# A nanobody at the surface of a bacterial thioesterase-like protein

The target, a bacterial thioesterase-like protein: MPLVHNSRVQPEWIDYNGHMSEAFYVLIFGHATDAFLDAIGLDAETRSQAKVSAYTVEAHIRYVREVQEGEAVEVQTQLVGHDAKRAHLFHTMARAADGTVVATEEILVLHVDTQAGGTAPFQPVAANALEQLQKRHDRLPRPQDVARAITMPSRSVTG

The starting nanobody: QVQLQESGGGLVQPGGSLRLSCAASGRISRSYSASWFRQAPGKEREFVAVASDIGSFTFYADSVQGRFTVSRDDAKNTVYLQMNSLKPEDTAVYYCAIIDDGSRGGDYQYWGQGTQVTVSS

Predicted structure:
Amino acid sequence: MPLVHNSRVQPEWIDYNGHMSEAFYVLIFGHATDAFLDAIGLDAETRSQAKVSAYTVEAHIRYVREVQEGEAVEVQTQLVGHDAKRAHLFHTMARAADGTVVATEEILVLHVDTQAGGTAPFQPVAANALEQLQKRHDRLPRPQDVARAITMPSRSVTG
Amino acid sequence: QVQLQESGGGLVQPGGSLRLSCAASGRISRSYSASWFRQAPGKEREFVAVASDIGSFTFYADSVQGRFTVSRDDAKNTVYLQMNSLKPEDTAVYYCAIIDDGSRGGDYQYWGQGTQVTVSS
């Protein structure tokens, strides 16, 4: 099963038309990334005590559909891949009521030593958790949109 | 205009399996989400499962998670629902529905006529 993060669209996230503003899709995805970090044993306290962090260093976001005030959304997170110091995640945000996809975010997370100021391997607990999570998520279909580039839509050969 | 036709419903014993198909005809967008909904007598229509082109994403209602599998064969413009470990509470008319991924709203645009599934001893 993918990791799950639930959220509900708050009034302060809404523009004057009653739709959630672009920035708050990113906020919800950020909370889903925090839930992933918690799930692998890198919660905020652990990161502070061990003087490490996990930074999003690349993101590709698709905004598919509008979401209105009060709607419940669910983010499903798939660990697409990882190595000693990186995790590749694919987040899919859907309406909780019927699973309609409203946005996706593909990210690369980089583990860093915040004291030394450079990249560092995941600590053994997190590395083991990543390995176990990867085994579970390898059973999931790979998202078709992994590594999707922004392009102009193709048109048929016509005027 | 897209027309949807479900098939594969029937009578099955508890613990049995059925595979529903939804054949789509007409002009279908390049990217879409296809869902199954169901409606039992005296109840509101409820979401069952969705297969979306976006993210190769599937999503299931809690009541069917682990027992049902949604899939698509885009070459045949057909959506499937494999239903395993069926229970009497799965008895309903099953509808397929499609929404264009370019649609800004969340309302499903095209609906089939439904196929009856009855799970009974």

The site spanned a face of target strands, including Arg62, Glu74, Gln76, Phe90, Thr92 and Ala94, and three loop segments: Val64 to Glu66, Ala96 to Val101, and Pro141 to Asp145.

All structures and binding outcomes here were predicted by computer, and none was measured. Each variant was built from and compared with the reference, the best design up to that point. Numbering runs sequentially along each chain, without an antibody scheme.

## The strand face and the Arg65 loop

S52T/G105Y changed CDR2's Ser52, which grazed the target's Val101, and CDR3's Gly105, which grazed its Arg65. The pair lowered predicted affinity and was dropped. The model found no convincing placement for the nanobody, leaving no contacts to explain why.

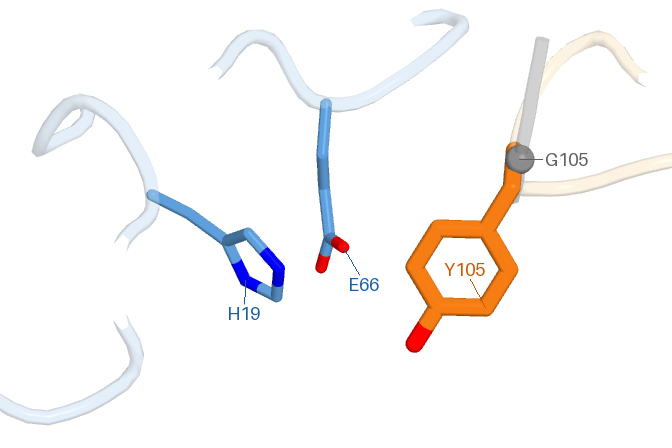
G105Y with target His19 and Glu66; in close-ups, old side chains are gray, new ones orange and target residues blue. The close-ups each come from a single predicted structure, whose polar contacts are dashed; the discussion ignores those that don't recur across predictions.

F57T/G106D replaced a CDR2 ring lying against the target's Gln76, Thr92, Ala94 and Val101, and a CDR3 glycine brushing its Arg95. Modelled binding came out weaker, and the starting design stayed. The binding geometry was uncertain, and either mutation could have been responsible.

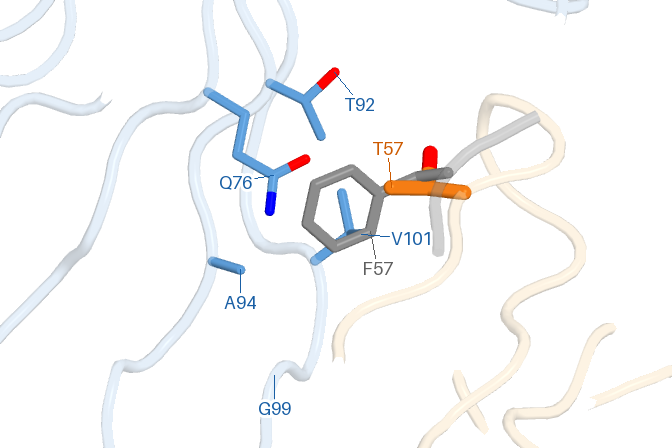
F57T with target Gln76, Thr92, Ala94, Gly99 and Val101.

D53G/F57A/G105Y revisited Phe57 and Gly105 and added CDR2's Asp53, which skimmed the target's Gln144. Predicted binding strength grew, making this the reference. Gly53 still skimmed Gln144, Ala57 kept only Thr92, and Tyr105 packed against and hydrogen-bonded to the target's Glu66. The binder's Phe47 gained contact with Ala97 and Gly99, while its Phe59 traded Asp98 and Gly99 for Gln76. A smaller residue 57 may have let these rings resettle, though no mutation was isolated.

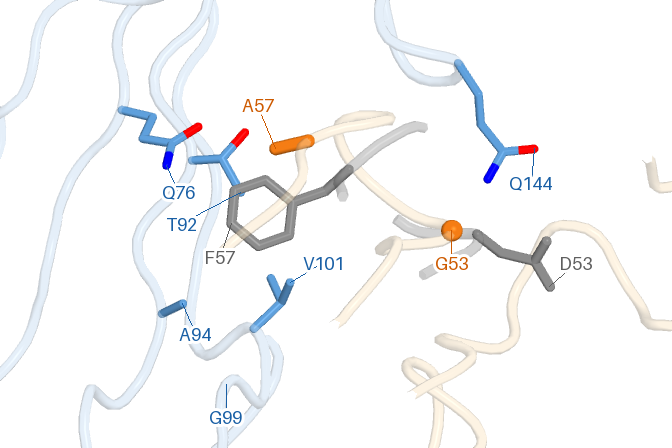
F57A and D53G with target Gln76, Thr92, Ala94, Val101 and Gln144.

## CDR1 and CDR2 beside the Gln144 loop

G55L/S56V altered the middle of CDR2. Gly55 lightly touched the target's Phe90, Thr92, Pro143 and Gln144, and Ser56 hydrogen-bonded to the backbone of Arg142 and Gln144. The mutations cut predicted affinity sharply and were discarded. No reliable complex emerged. Leucine may have crowded the strands, and valine lacks serine's hydrogen-bonding hydroxyl.

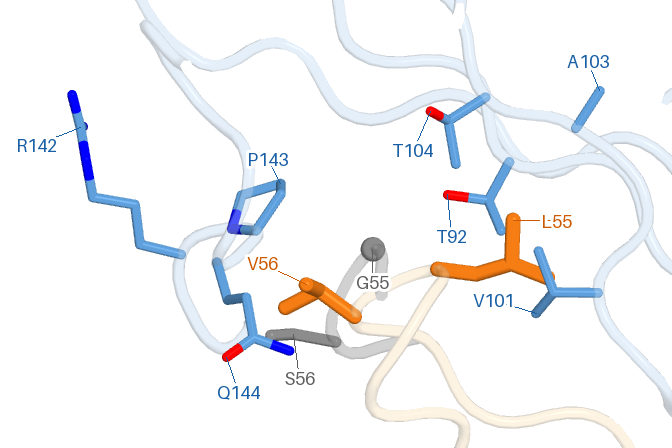
G55L and S56V with target Thr92, Val101, Thr104 and Arg142 to Gln144.

S56R/D101E/Y105R changed Ser56 again, along with Asp101, salt-bridged to the target's Arg65, and Tyr105, the partner of its Glu66. Computed binding came out far weaker, with no settled pose, so the reference held. The new charges complemented Arg65 and Glu66 on paper, but longer side chains may not have suited these close polar contacts.

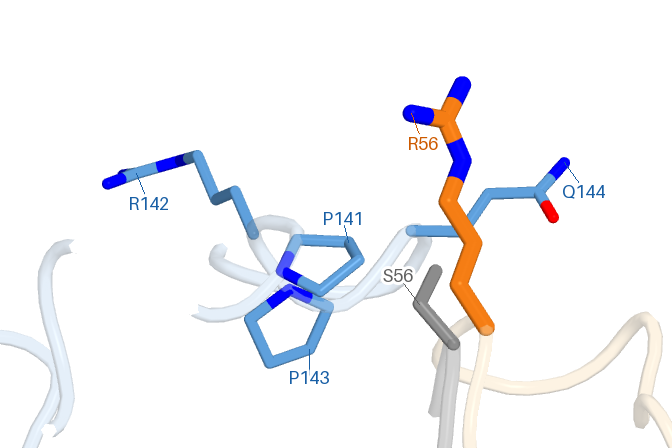
S56R with target Pro141, Arg142, Pro143 and Gln144.

G55D/G106S replaced two glycines, one beside the target's Phe90 and Thr92, the other now grazing its Arg65. Predicted binding strength shrank greatly, and the variant was set aside. The model could not place it with confidence. A charge near Phe90 might have been costly, as might losing glycine's backbone freedom.

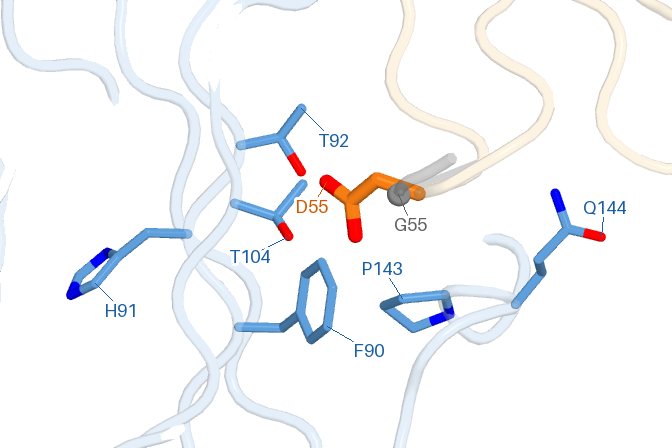
G55D with target Phe90, Thr92, Thr104, Pro143 and Gln144.

R30I/S52Q changed CDR1's Arg30, which made a backbone hydrogen bond with the target's Gln144, and Ser52, still just reaching its Val101. Modelled affinity fell steeply, and neither mutation was kept. The pose was again unresolved. Glutamine may have been too long for the space beside Val101.

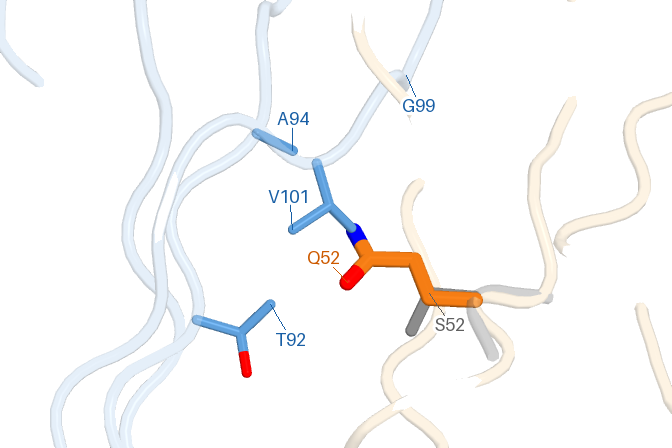
S52Q with target Thr92, Ala94, Gly99 and Val101.

R30S/S52T put smaller residues at those same two positions, facing the target's Gln144 and Val101. Predicted binding came out far stronger, and this became the reference. Ser30 hydrogen-bonded to Gln144, Thr52 packed against Val101, and framework Phe37 reached the target's Asp98. Threonine's extra methyl plausibly filled a small gap. S52T had also appeared in a weaker variant, so any benefit may have depended on its surroundings.

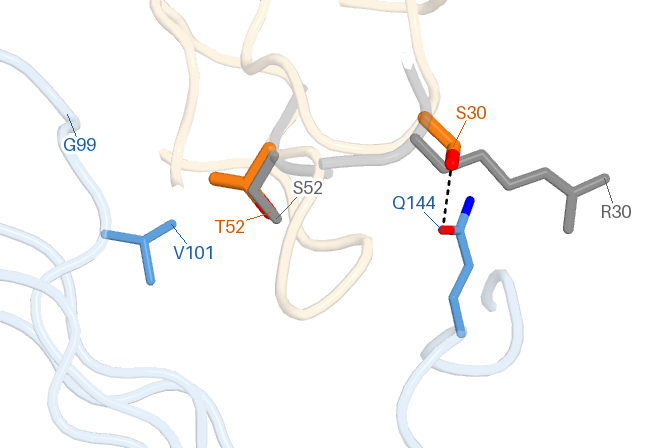
R30S and S52T with target Gly99, Val101 and Gln144.

S30Y/F59R replaced that hydrogen-bonding serine and CDR2's Phe59, which covered the target's Glu74, Gln76, Thr92 and Ala94. Expected binding strength shrank drastically, leaving the reference unchanged. No dependable pose was found. Arginine could in principle pair with Glu74, but was probably a poor substitute for a flat ring on these strands, and tyrosine may have been too bulky at 30.

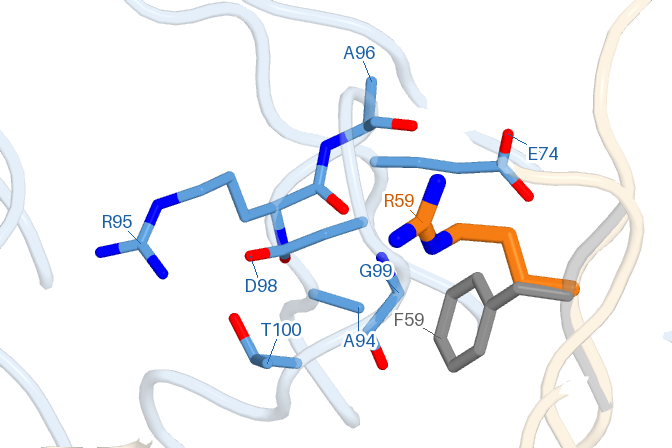
F59R with target Glu74, Ala94, Arg95, Asp98 and Gly99.

## Around Val101 and Arg65

I54V/Y108H involved CDR2's Ile54, nestled against the target's Arg62, Val64 and Val101, and CDR3's Tyr108, which lay on its Thr100 and hydrogen-bonded to the Asp98 backbone. The pair lowered predicted affinity and was not retained. Val54 reached only Val101, and His108 lost the hydrogen bond and merely brushed Thr100. The binder's Asp101 regained a salt bridge to Arg65 that had lapsed, but its Ile99 lost contact there. Both replacements were probably too short.

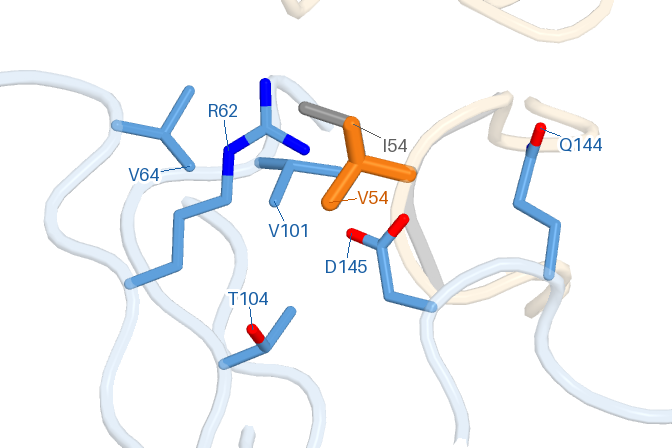
I54V with target Arg62, Val64, Val101, Thr104 and Gln144.

S33H/I99L changed CDR1's Ser33, at the edge of the target's Val101, and CDR3's Ile99, which rested on its Arg65. Modelled binding came out much weaker, and the reference remained. Without a trustworthy pose the cause was unclear, though histidine adds bulk and leucine shifts the side chain's branch point.

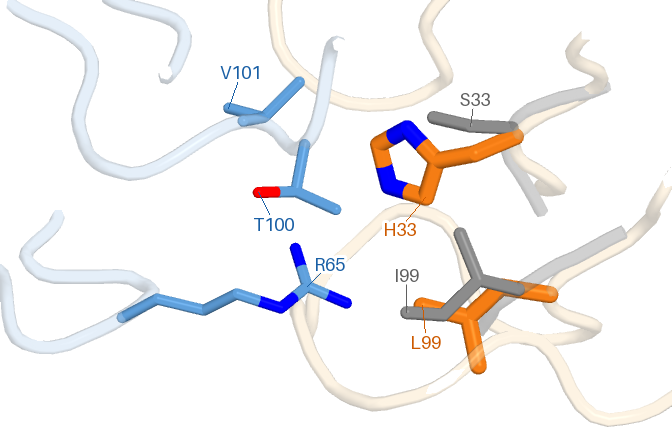
I99L and S33H with target Arg65, Thr100 and Val101.

S30D/G55S/Y108V altered the binder's Ser30 at Gln144, its Gly55 near Phe90 and Thr92, and its Tyr108 at Asp98 and Thr100. Predicted binding strength declined, so the variant was left behind. Ser55 packed against Phe90 and Thr92 and hydrogen-bonded to the latter, while the binder's Ile54 gained Thr104 and backbone bonds to Gln144 and Asp145. However, Asp30 only grazed Gln144, Val108 had no lasting contact, and the binder's Phe37, Ile54 and Ile99 lost Asp98, Arg62 and Arg65, respectively. Those losses apparently outweighed the gains.

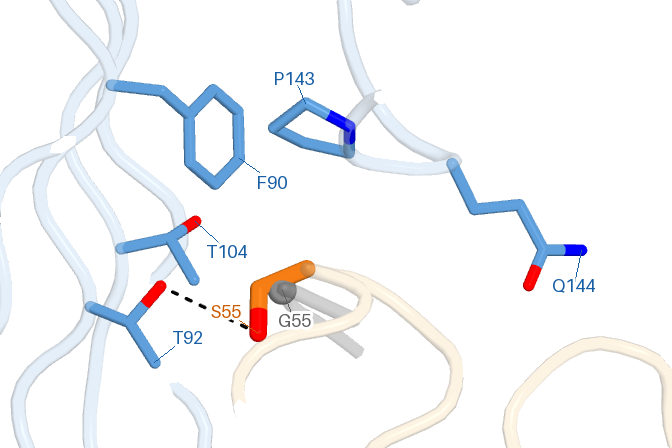
G55S with target Phe90, Thr92, Thr104, Pro143 and Gln144.

## CDR2 along Glu74 and Gln76

T58L/D107S changed CDR2's Thr58, which made a backbone hydrogen bond with the target's Gln76, and CDR3's Asp107, which had no consistent partner. The mutations raised predicted affinity and were carried forward. Leu58 kept the bond, and Ser107 also lacked a partner. Elsewhere in CDR3, Asp101 recovered its salt bridge to the target's Arg65. Tyr105 took over from Ser103 in making a backbone bond with Arg65 and stopped packing on Glu66. The effect was probably indirect, perhaps through loop shape.

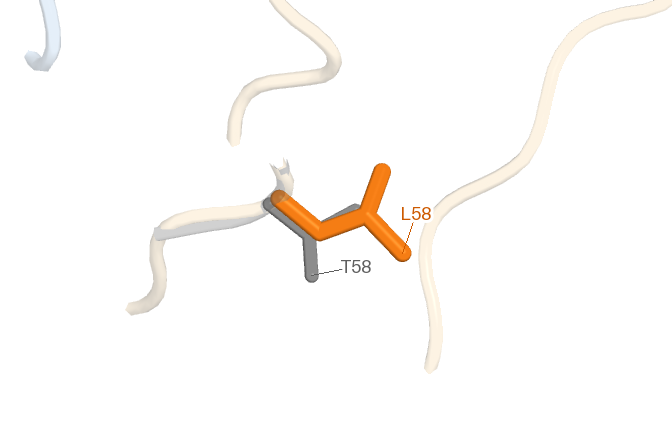
T58L in close-up, with no target residue near enough to be drawn.

F59W/Y108R replaced two binder rings, Phe59 on the target's strands and Tyr108 beside its Asp98 and Thr100. Computed binding came out far weaker, with no credible pose, and the reference stood. Tryptophan may have been too wide, and arginine may have been unable to reproduce tyrosine's packing.

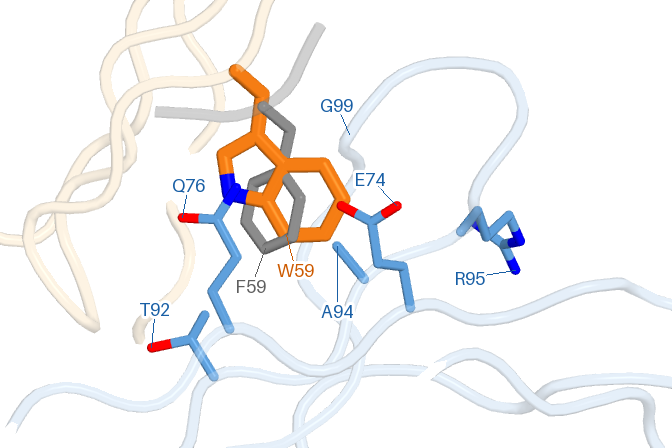
F59W with target Glu74, Gln76, Thr92, Ala94 and Gly99.

V50W/F59Y enlarged CDR2's Val50, which sat against the target's Gly99, and added a hydroxyl to Phe59 over the strands. Predicted binding strength dropped heavily, and both were rejected. The model gave no firm placement. Valine already reached the target's loop, so tryptophan probably had little room, and the hydroxyl's own effect remained unknown.

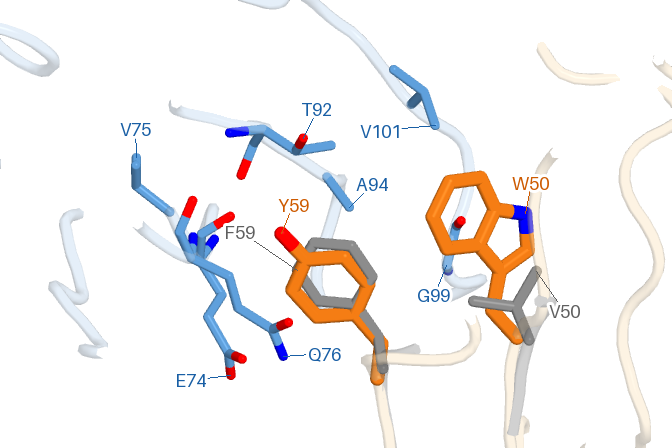
F59Y and V50W with target Glu74, Gln76, Thr92, Ala94, Gly99 and Val101.

## The whole interface

The best design carried R30S/S52T/D53G/F57A/T58L/G105Y/D107S. It had a confidently modelled interface and was predicted to bind far better than the start.

Its sequence: QVQLQESGGGLVQPGGSLRLSCAASGRISSSYSASWFRQAPGKEREFVAVATGIGSALFYADSVQGRFTVSRDDAKNTVYLQMNSLKPEDTAVYYCAIIDDGSRYGSYQYWGQGTQVTVSS

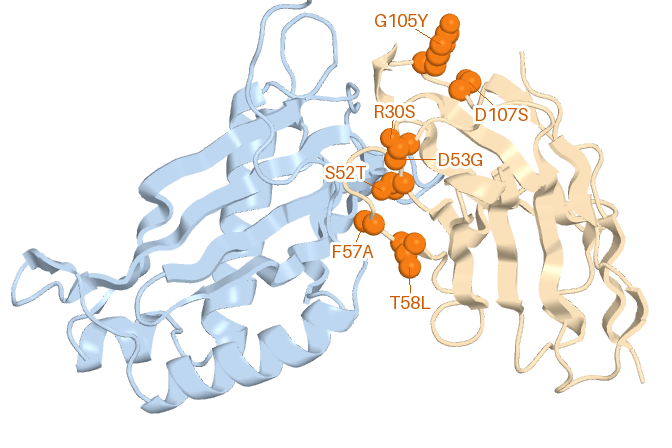
The final complex, with the target pale blue, the binder pale orange and side chains that differ from the start as orange spheres.

Every variant combined mutations, so preferences at single positions are inferences. The predictions favored closely fitted packing by the binder: Phe59 across the target's strands with a small Ala57 nearby, Ile54 against Arg62, Val64 and Val101, and Thr52 against Val101. The target's Ala97 to Thr100 stretch suited the binder's Phe37, Phe47, compact Val50 and Tyr108, which both packed and hydrogen-bonded.

At the polar edges, the predictions favored serines at binder positions 30 and 56 for the target's Gln144. Its Arg65 was held by the binder's Ile99, a salt bridge from Asp101, and backbone bonds involving Asp100 and Tyr105.

Predicted binding was weaker in every variant that put larger residues than these at binder positions 30, 50, 52 or 56, enlarged Ser33, shortened Ile54, or replaced Gly55, Phe59, Gly106 or Tyr108. The model favored a snug fit over added bulk or charges that matched only on paper.